Mutating an antibody Fv against a Tsarbombavirus transcription factor

The target is a transcription factor, or possibly one domain of it, from an unclassified Tsarbombavirus: MAKTGWENYDLETEMSKCNTAQLLMLFKREDDKYSAECGKFVQLHAHLTDAGKAEMEAKCKSLDEGRQRIALRIAELLTKTK

The starting binder is an antibody Fv: VH: EVQLQESGAELMKPGASVKISCKATGYDFTDYDIEWIKQRPGHSLEWIGEIDPGDGYTYYNEKVKGKVTFTADASSNTAYMQLSSLTSEDSAVYYCARNNTYLDYWGQGTTLTVSS VL: DIELTQSPATLSVTPGDSVSLSCRASQSVVIELHWYQQKSHESPRLLIKYASTLESGIPSRFSGSGSGTDFTLSINSVETEDFGVYFCQQDWDGVHTFGGGTKLDIK

This is the structural model for those sequences.
């Protein structure tokens, strides 16, 4: 699991358990987390120190990378099981 | 006006199961997660977990997996928490709260007493 | 999990005193730290969100400060309705954690 923002969540383990339909649901959930955290960053931006901005930006980047990994896994399954 | 109305107090015996409800009014029920929080007498607040009433996704505190089940009924704007295999450690007040990134509205609490 | 440690556990004061309540996180939560008041036999009530933003309807004698790991709730000139328990709560990592609470008692 990425260390930024979502403790104890092991994305690779969760993905390994999923078929394509379950991966789509997981993608939606991770995309929702990403959208929420980016919204917070925009909302709170003026109240953050430079260090706080860096921490929130890193959290958003980590969530974005997670969603991209799920999308890649879906594409792999769809192209190999066809 | 946003309001969360919980079901009434419960007196239960060990080993039983109970289902606590949380009815939401004054907002679009599917737009916000519902958090469940436990408070034993004289203790702090303990997060049990959450449910997204829009798609039914649940996330539980690891300490309560196997004890607790969340459901939600969008047609009645009601979230539910079921506790199974009750013990005296389950005696507490249980709150539902709306997650707006902070917990801005809380139910009135449901007192559960488990005694033999 | 991110642990929140509140101190002191109990604070005895006379109405009119000014007080500060501490909440320390085991790791940075940036400013995703919120404060709640719970009076006897009541549900918690949100006081302060995002470390320092006062919730609508909360008296201006309440204020919050801090970022990262060290946070403070301050009450300027405590009133009799302020006695109760105060909790901090974080949601930085998607897991909600509450502090142990600080009980504000009449001296």
């Amino acid at each position: 699991m990425a260390k930024t923002g979502w403790e104890n969540y092991d994305l690779e383990t969760e993905m390994s358990k999923c078929n394509t339909a379950q991966l789509l649901m997981l993608f939606k959930r991770e995309d929702d987390k990403y959208s929420a955290e980016c919204g917070k960053f925009v909302q709170l931006h003026a109240h953050l120190t430079d260090a706080g901005k860096a921490e929130m930006e890193a959290k958003c980047k980590s969530l974005d990378e997670g969603r991209q990994r799920i999308a890649l896994r879906i594409a792999e399954l769809l192209t190999k099981t066809k | 006006e946003v309001q969360l109305q919980e079901s009434g107090a419960e007196l239960m015996k060990p080993g039983a199961s109970v289902k606590i409800s949380c009815k939401a009014t004054g907002y679009d029920f599917t737009d916000y997660d519902i958090e469940w929080i436990k408070q034993r007498p004289g203790h702090s607040l303990e997060w049990i977990g959450e449910i997204d009433p829009g798609d039914g996704y649940t996330y539980y505190n690891e300490k309560v997996k196997g004890k607790v089940t969340f459901t939600a009924d969008a047609s009645s704007n009601t979230a539910y928490m079921q506790l199974s295999s009750l013990t005296s450690e389950d005696s507490a007040v249980y709150y539902c709260a709306r997650n707006n990134t902070y917990l801005d509205y809380w139910g009135q609490g449901t007192t559960l007493t488990v005694s033999s | 999990d991110i642990e929140l440690t509140q101190s002191p556990a109990t604070l005895s004061v006379t109405p009119g005193d000014s007080v500060s309540l501490s909440c320390r996180a085991s790791q940075s939560v940036v400013i995703e730290l919120h404060w709640y008041q719970q009076k006897s036999h009541e549900s918690p009530r949100l006081l302060i969100k995002y470390a320092s933003t006062l919730e609508s309807g909360i008296p201006s004698r309440f204020s919050g400060s801090g970022s990262g790991t060290d946070f403070t709730l301050s009450i300027n000139s405590v009133e009799t309705e302020d006695f109760g328990v105060y909790f901090c709560q974080q949601d930085w990592d998607g897991v909600h954690t509450f502090g142990g609470g600080t009980k504000l008692d009449i001296k």

The site is a mostly helical surface on which charged side chains flank a hydrophobic patch of Leu44, Leu48 and Met56. Binder residues carry HC or LC, for heavy or light chain, and are numbered sequentially along each chain; residues without a prefix are the target's. All structures and effects here are model predictions, untested by experiment. Each variant is compared with the parent, the best design so far.

The first variant changes HC Tyr59 to Pro, LC Ser28 to Ala and LC Tyr50 to Ser. The old residues respectively graze Glu7, hydrogen-bond to Glu55 and rest against Leu44. The predicted binding call is a large loss. No reliable pose emerges. Removing both a hydrogen-bonding hydroxyl and a ring that covers leucine may be costly, and proline could distort CDR-H2.

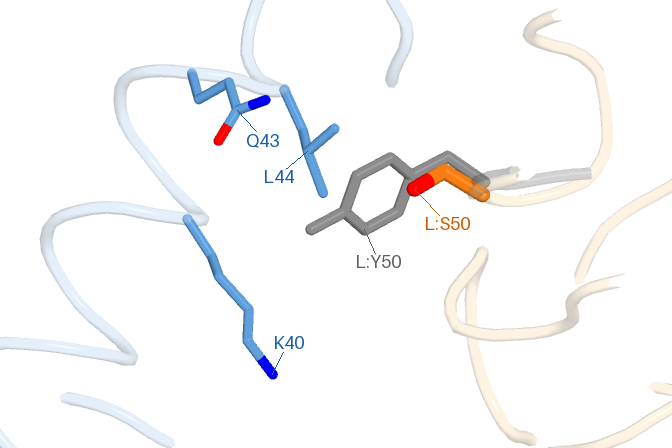
LC Tyr50 to Ser, laid onto the parent's pose near Lys40, Gln43 and Leu44, with the old side chain gray, the new one orange and target residues blue. Throughout, dashed lines are the polar contacts of just the one model drawn; the text counts only contacts that most of the models share.

The next variant changes HC Tyr59 to Gln, HC Thr101 to Asn and LC Gly94 to Asp. The originals only brush the target, at Glu7, at Lys40, and at Gly5 and Trp6, respectively. This form is predicted to grip the target more tightly, and becomes the parent. The pose shifts: HC Gln59 grazes Lys33, HC Asn101 packs against Lys40, and salt bridges join LC Asp94 to Lys33 and LC Asp91 to Lys40. Pairing acids with lysines plausibly helps, though no single mutation can be credited.

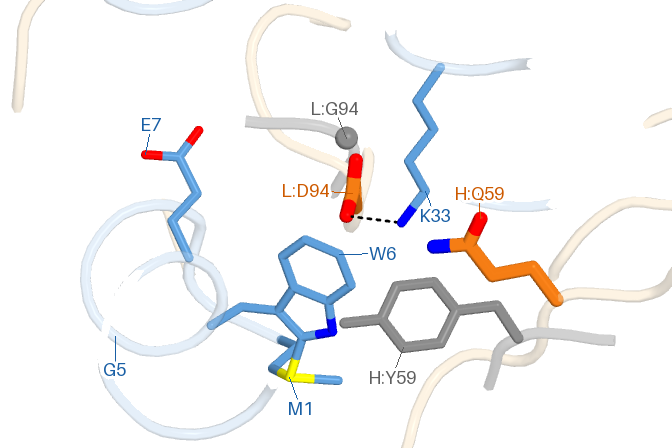
LC Gly94 to Asp and HC Tyr59 to Gln, with Gly5, Trp6, Glu7 and Lys33.

Now take HC Tyr57 to Arg, LC Tyr50 to Ser and LC Asp91 to Asn. The tyrosines lie against Arg29 and Leu44, respectively, and the aspartate pairs with Lys40. Due to these mutations, the modelled interaction is severely undermined. The binder has no dependable placement. An arginine beside Arg29 could be repelled, while the other changes remove a ring and a complementary charge.

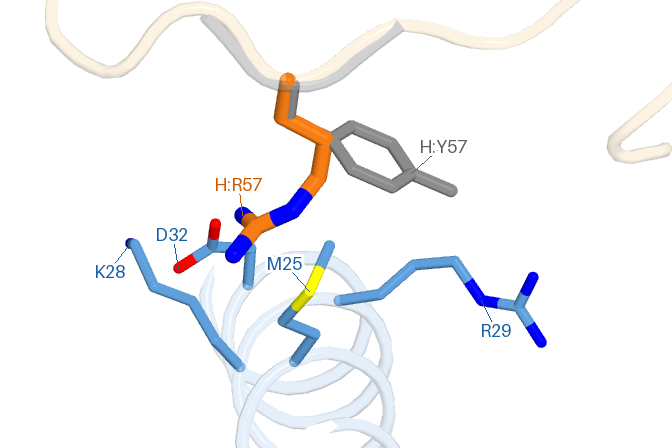
HC Tyr57 to Arg, laid onto the parent's pose near Met25, Lys28, Arg29 and Asp32.

Another variant combines HC Asn101 to Val, LC Tyr50 to Leu and LC Asp94 to Pro, at positions contacting Lys40, Leu44 and Lys33 in that order. With these in place, the target is predicted to be engaged far worse than by the parent. The pose is uncertain. Proline cannot keep the salt bridge to Lys33, and the aliphatic replacements may be poor substitutes for a polar amide and a flat ring.

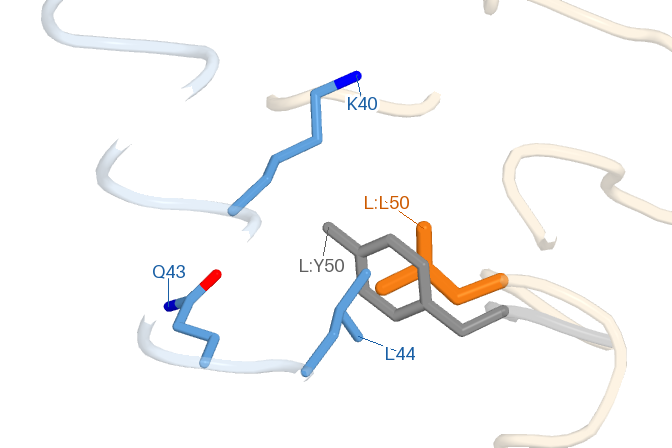
LC Tyr50 to Leu, with Lys40, Gln43 and Leu44.

Consider HC Asn101 to Tyr with LC Trp92 to Tyr. The asparagine sits against Lys40; the tryptophan, in CDR-L3, packs against Met56 and Lys59 and makes a backbone hydrogen bond with the latter. The computed binding call is a loss. No trustworthy pose is found. Tyrosine may be too bulky at the first position, too small at the second, or both.

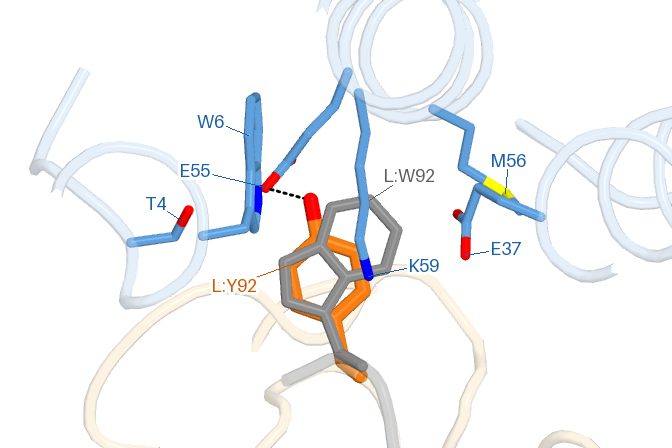
LC Trp92 to Tyr, with Trp6, Glu55, Met56 and Lys59.

The following variant changes HC Asn101 to Phe and LC Trp92 to Leu at those same contacts, and also LC Ile31 to Ser, where the isoleucine covers Leu44 and Leu48. This form is expected to grip the target far less tightly. Its placement is unresolved. Both LC mutations shrink side chains over the hydrophobic patch, probably burying less of it, and the new HC ring may add crowding.

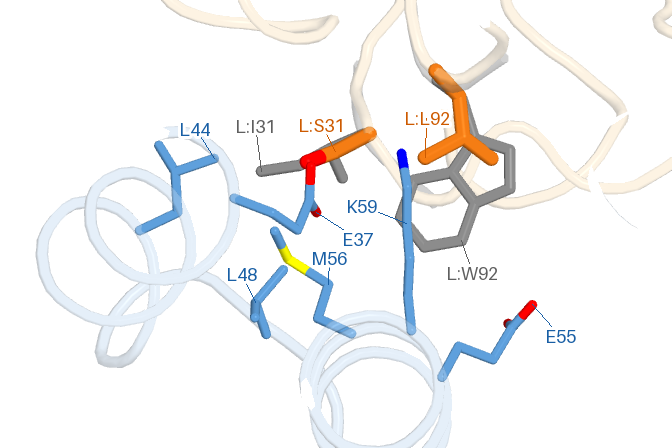
LC Trp92 to Leu and LC Ile31 to Ser, laid onto the parent's pose near Leu44, Leu48, Met56 and Lys59.

Next come HC Tyr57 to Glu, LC Asp91 to Glu and LC Asp93 to Leu. The tyrosine leans on Arg29, LC Asp91 pairs with Lys40, and LC Asp93 has no lasting contact. Due to these changes, the predicted interaction is badly undermined. No convincing pose results. Glutamate near Arg29 looks attractive on charge alone, but it may not replace a ring's packing, and either LC change could disturb CDR-L3.

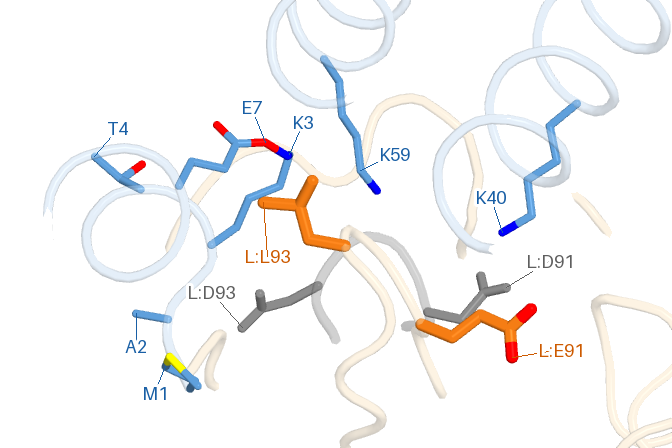
LC Asp93 to Leu and LC Asp91 to Glu, laid onto the parent's pose near Lys3, Glu7, Lys40 and Lys59.

LC Tyr50 to Trp is made alone, at the CDR-L2 position facing Leu44. With it in place, the target is predicted to be engaged about as well as by the parent, which is retained. The pose shifts, and the indole contacts Gln43 as well as Leu44. Either aromatic ring seems able to cover the leucine, with no evident reward for extra size.

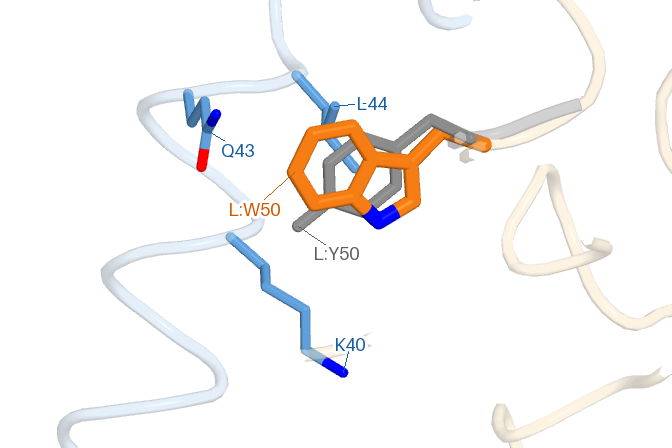
LC Tyr50 to Trp, with Lys40, Gln43 and Leu44.

Now pair HC Asn101 to Tyr with LC Glu32 to Gln. Both old residues pack against Lys40; the glutamate also forms a salt bridge with it, while lying near the like-charged Glu37. The predicted binding call is a large loss. There is no reliable pose. The salt bridge may be worth more than relief from repulsion, but HC Tyr101 also appeared in an earlier losing variant and could be responsible.

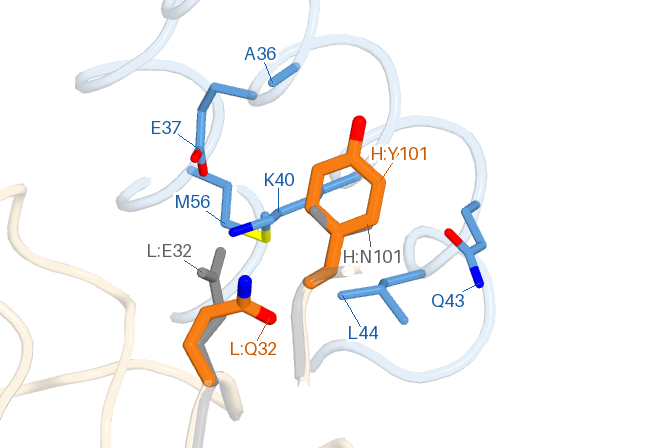
HC Asn101 to Tyr and LC Glu32 to Gln, laid onto the parent's pose near Glu37, Lys40 and Leu44.

LC Val30 to Gly alters a CDR-L1 residue nestled against Gly52, Glu55 and Met56. The glycine form is predicted to grip the target less tightly. The pose shifts, and the new residue merely skims Glu55. Because Gly52 has no side chain, it leaves a hollow on the helix that valine probably fills. This single mutation directly supports the valine's value.

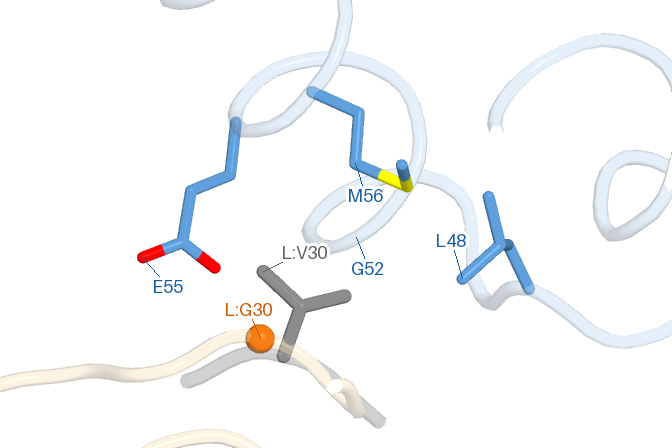
LC Val30 to Gly, with Leu48, Gly52, Glu55 and Met56.

HC Gly54 to Ser and LC Val95 to Pro change residues that make no steady contact. With this pair, the modelled interaction is essentially undisturbed, and the parent stays. Neither new residue settles on the target, although HC Tyr57 gains a hydrogen bond to Arg29. An added bond need not improve the whole interface.

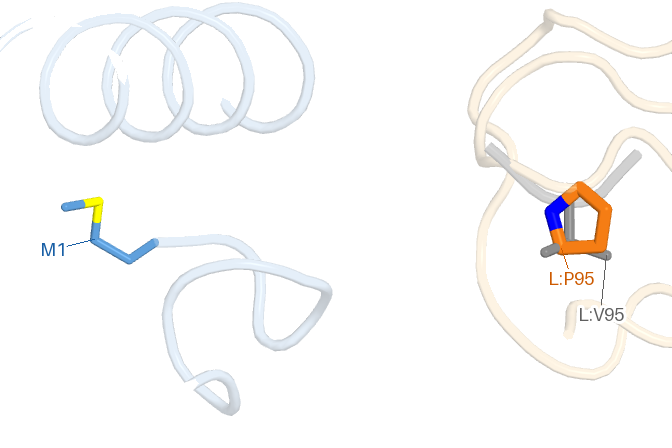
LC Val95 to Pro, with Met1.

HC Gly54 to Ser returns with LC Asp93 to Ser, again at positions without a persistent contact. With these in place, the target is predicted to be engaged better than by the parent, and both are carried forward. Neither serine touches the target steadily, and the salt bridge from LC Asp91 to Lys40 disappears, so contacts do not explain the gain. The preceding variant hints that LC Ser93 contributes, without isolating it.

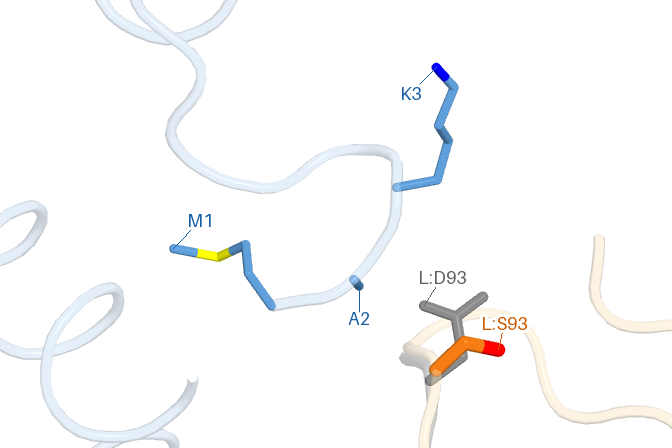
LC Asp93 to Ser, with Met1, Ala2 and Lys3.

The new parent receives HC Gln59 to Ile, LC Ile31 to Val and LC Tyr50 to Ser. The glutamine now has no steady partner, the isoleucine covers Leu44 and Leu48, and the tyrosine lies against Lys40 and Leu44. The computed binding call is a loss. HC Ile59 grazes Asn8, LC Val31 keeps only Leu48, and LC Ser50 hardly reaches Leu44. Uncovering Leu44 probably outweighs a new salt bridge from HC Asp55 to Arg29.

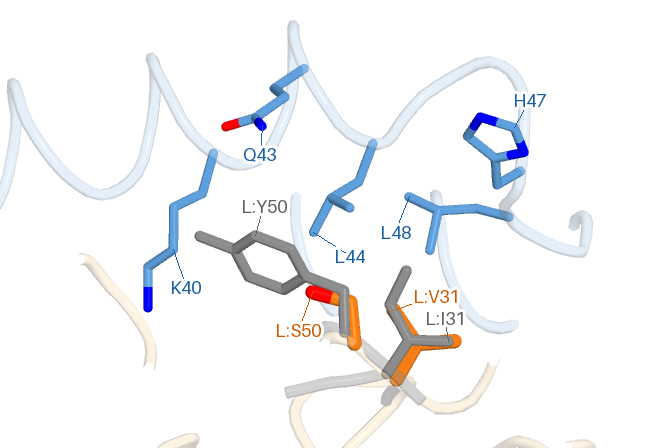
LC Ile31 to Val and LC Tyr50 to Ser, with Lys40, Leu44 and Leu48.

Take HC Glu50 to Pro, LC Val30 to Gln and LC Ser93 to Ala. Only the valine has steady contacts, with Gly52, Glu55 and Met56. This form is expected to grip the target far less tightly. No credible pose emerges. A long polar glutamine may fit poorly in the valine's hollow, and proline could disrupt the strand entering CDR-H2.

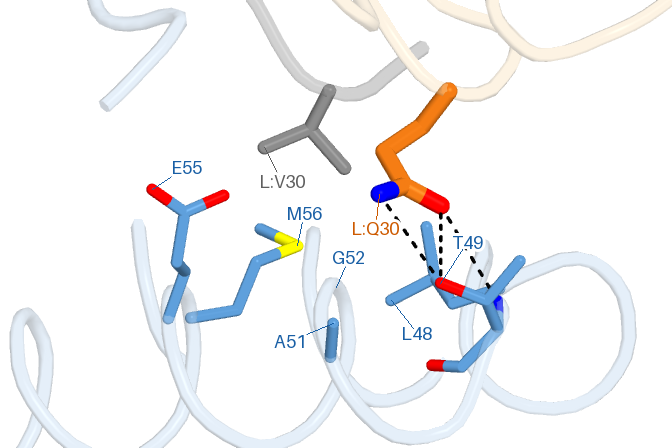
LC Val30 to Gln, with Leu48, Gly52, Glu55 and Met56.

LC Thr53 to Ile changes a CDR-L2 residue with no regular target contact. Due to this mutation, the predicted interaction is reinforced, and the variant becomes the parent. The isoleucine packs against His47. It keeps threonine's branched shape but is longer and nonpolar, which likely lets it extend the buried surface beside the leucine patch.

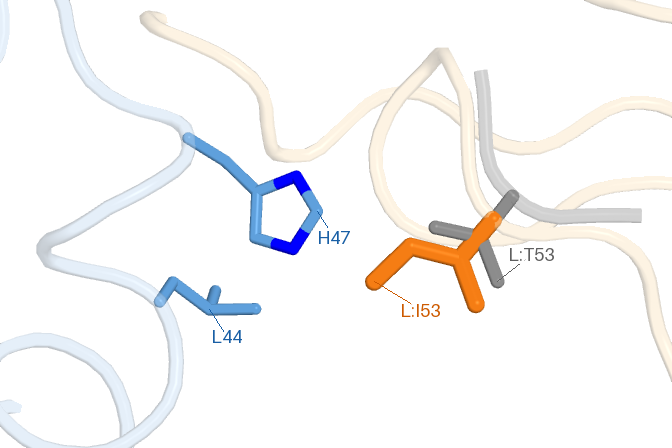
LC Thr53 to Ile, with Leu44 and His47.

Next are HC Asp52 to Glu and LC Ser93 to Ile. The aspartate, initially paired with Arg29, bridges to Lys28 in this parent and lies near the like-charged Asp32; the serine now rests against Trp6. With both mutations in place, the target is predicted to be engaged worse than by the parent. HC Glu52 only brushes Arg29, while LC Ile93 packs against Gly5 and Trp6. HC Asp55 loses its own bridge to Lys28, and HC Asn101 leaves Lys40. The larger side chains may displace their neighbors.

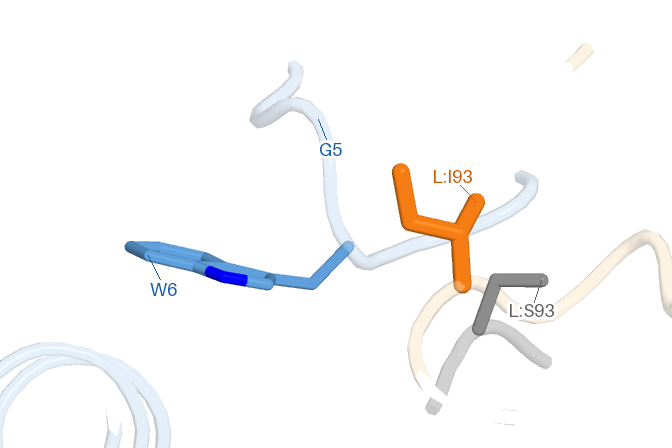
LC Ser93 to Ile, with Gly5 and Trp6.

Consider LC Val30 to Phe, LC Ile53 to Leu and LC Trp92 to Tyr. The valine occupies the hollow at Gly52, the isoleucine meets His47, and the tryptophan spans Trp6, Glu55, Met56 and Lys59. The predicted binding call is a large loss. The pose cannot be trusted. Phenylalanine may overfill the hollow and tyrosine cover less than tryptophan; the leucine's effect cannot be separated.

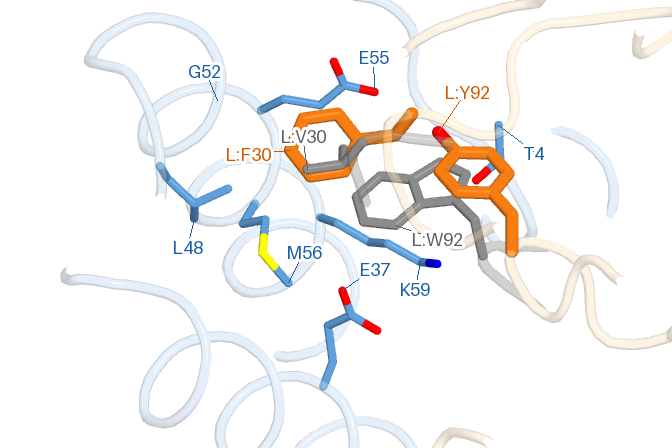
LC Trp92 to Tyr and LC Val30 to Phe, with Gly52, Glu55, Met56 and Lys59.

LC Ser93 to Ile is now made alone, replacing the serine beside Trp6. The isoleucine form is predicted to grip the target less tightly. Here it finds no steady contact. LC Asp94 loses a backbone hydrogen bond to Trp6 and HC Asp55 loses its bridge to Lys28, although HC Asp52 moves clear of Asp32. Bulk here may hinder the approach of CDR-L3 to the target's N-terminal loop, which could also partly explain the earlier loss with this mutation.

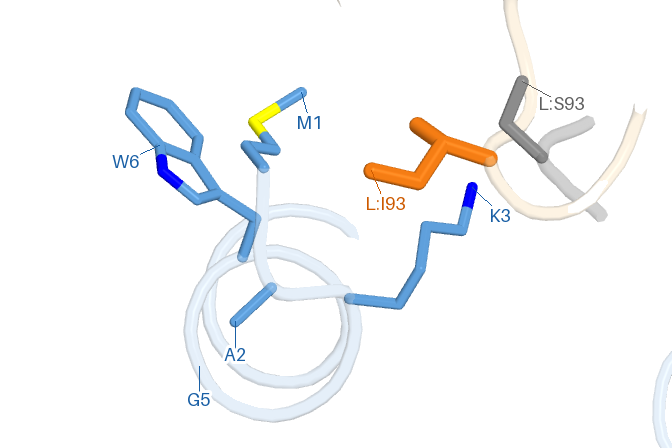
LC Ser93 to Ile, with Lys3, Gly5 and Trp6.

The best design overall carries HC Gly54 to Ser, HC Tyr59 to Gln, HC Thr101 to Asn, LC Thr53 to Ile, LC Asp93 to Ser and LC Gly94 to Asp. It is predicted to bind far better than the start, with moderate confidence in its interface. Its sequence is: VH: EVQLQESGAELMKPGASVKISCKATGYDFTDYDIEWIKQRPGHSLEWIGEIDPSDGYTQYNEKVKGKVTFTADASSNTAYMQLSSLTSEDSAVYYCARNNNYLDYWGQGTTLTVSS VL: DIELTQSPATLSVTPGDSVSLSCRASQSVVIELHWYQQKSHESPRLLIKYASILESGIPSRFSGSGSGTDFTLSINSVETEDFGVYFCQQDWSDVHTFGGGTKLDIK

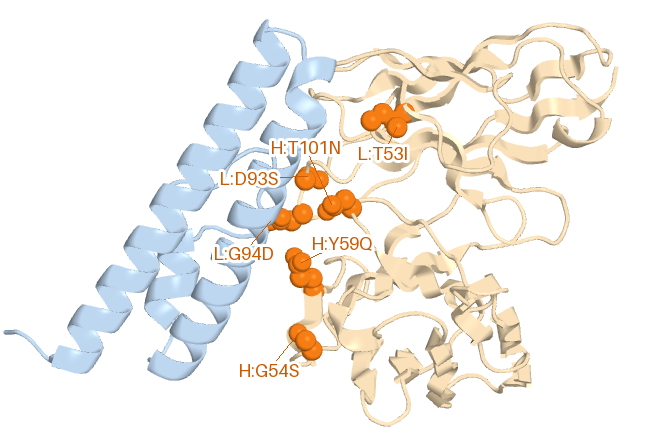
The whole final complex, with the target pale blue, the binder pale orange and side chains that differ from the start as orange spheres.

The predictions favor nonpolar cover of the helical patch: compact LC Val30 over Gly52, LC Ile31 on Leu44 and Leu48, an aromatic at LC position 50, LC Ile53 against His47, and broad LC Trp92 across Met56 and Lys59. Around it they favor acids facing lysines, with LC Glu32 at Lys40, LC Asp94 at Lys33, and HC Asp52 and HC Asp55 at Lys28. HC Asn101 packs against Lys40, HC Tyr57 against Arg29, and LC Ser28 hydrogen-bonds to Glu55. Small LC Ser93 appears to let LC Asp94 and LC Val95 lie along the loop from Trp6 to Asn8.

They disfavor removing the side chain at LC position 30 or placing isoleucine at LC position 93. Less certainly, since the evidence comes from combined mutations, they argue against uncovering Leu44, shrinking LC Trp92, neutralizing the acids at LC positions 32 and 94, or putting a charge at HC position 57 or a hydrophobic side chain at HC position 101.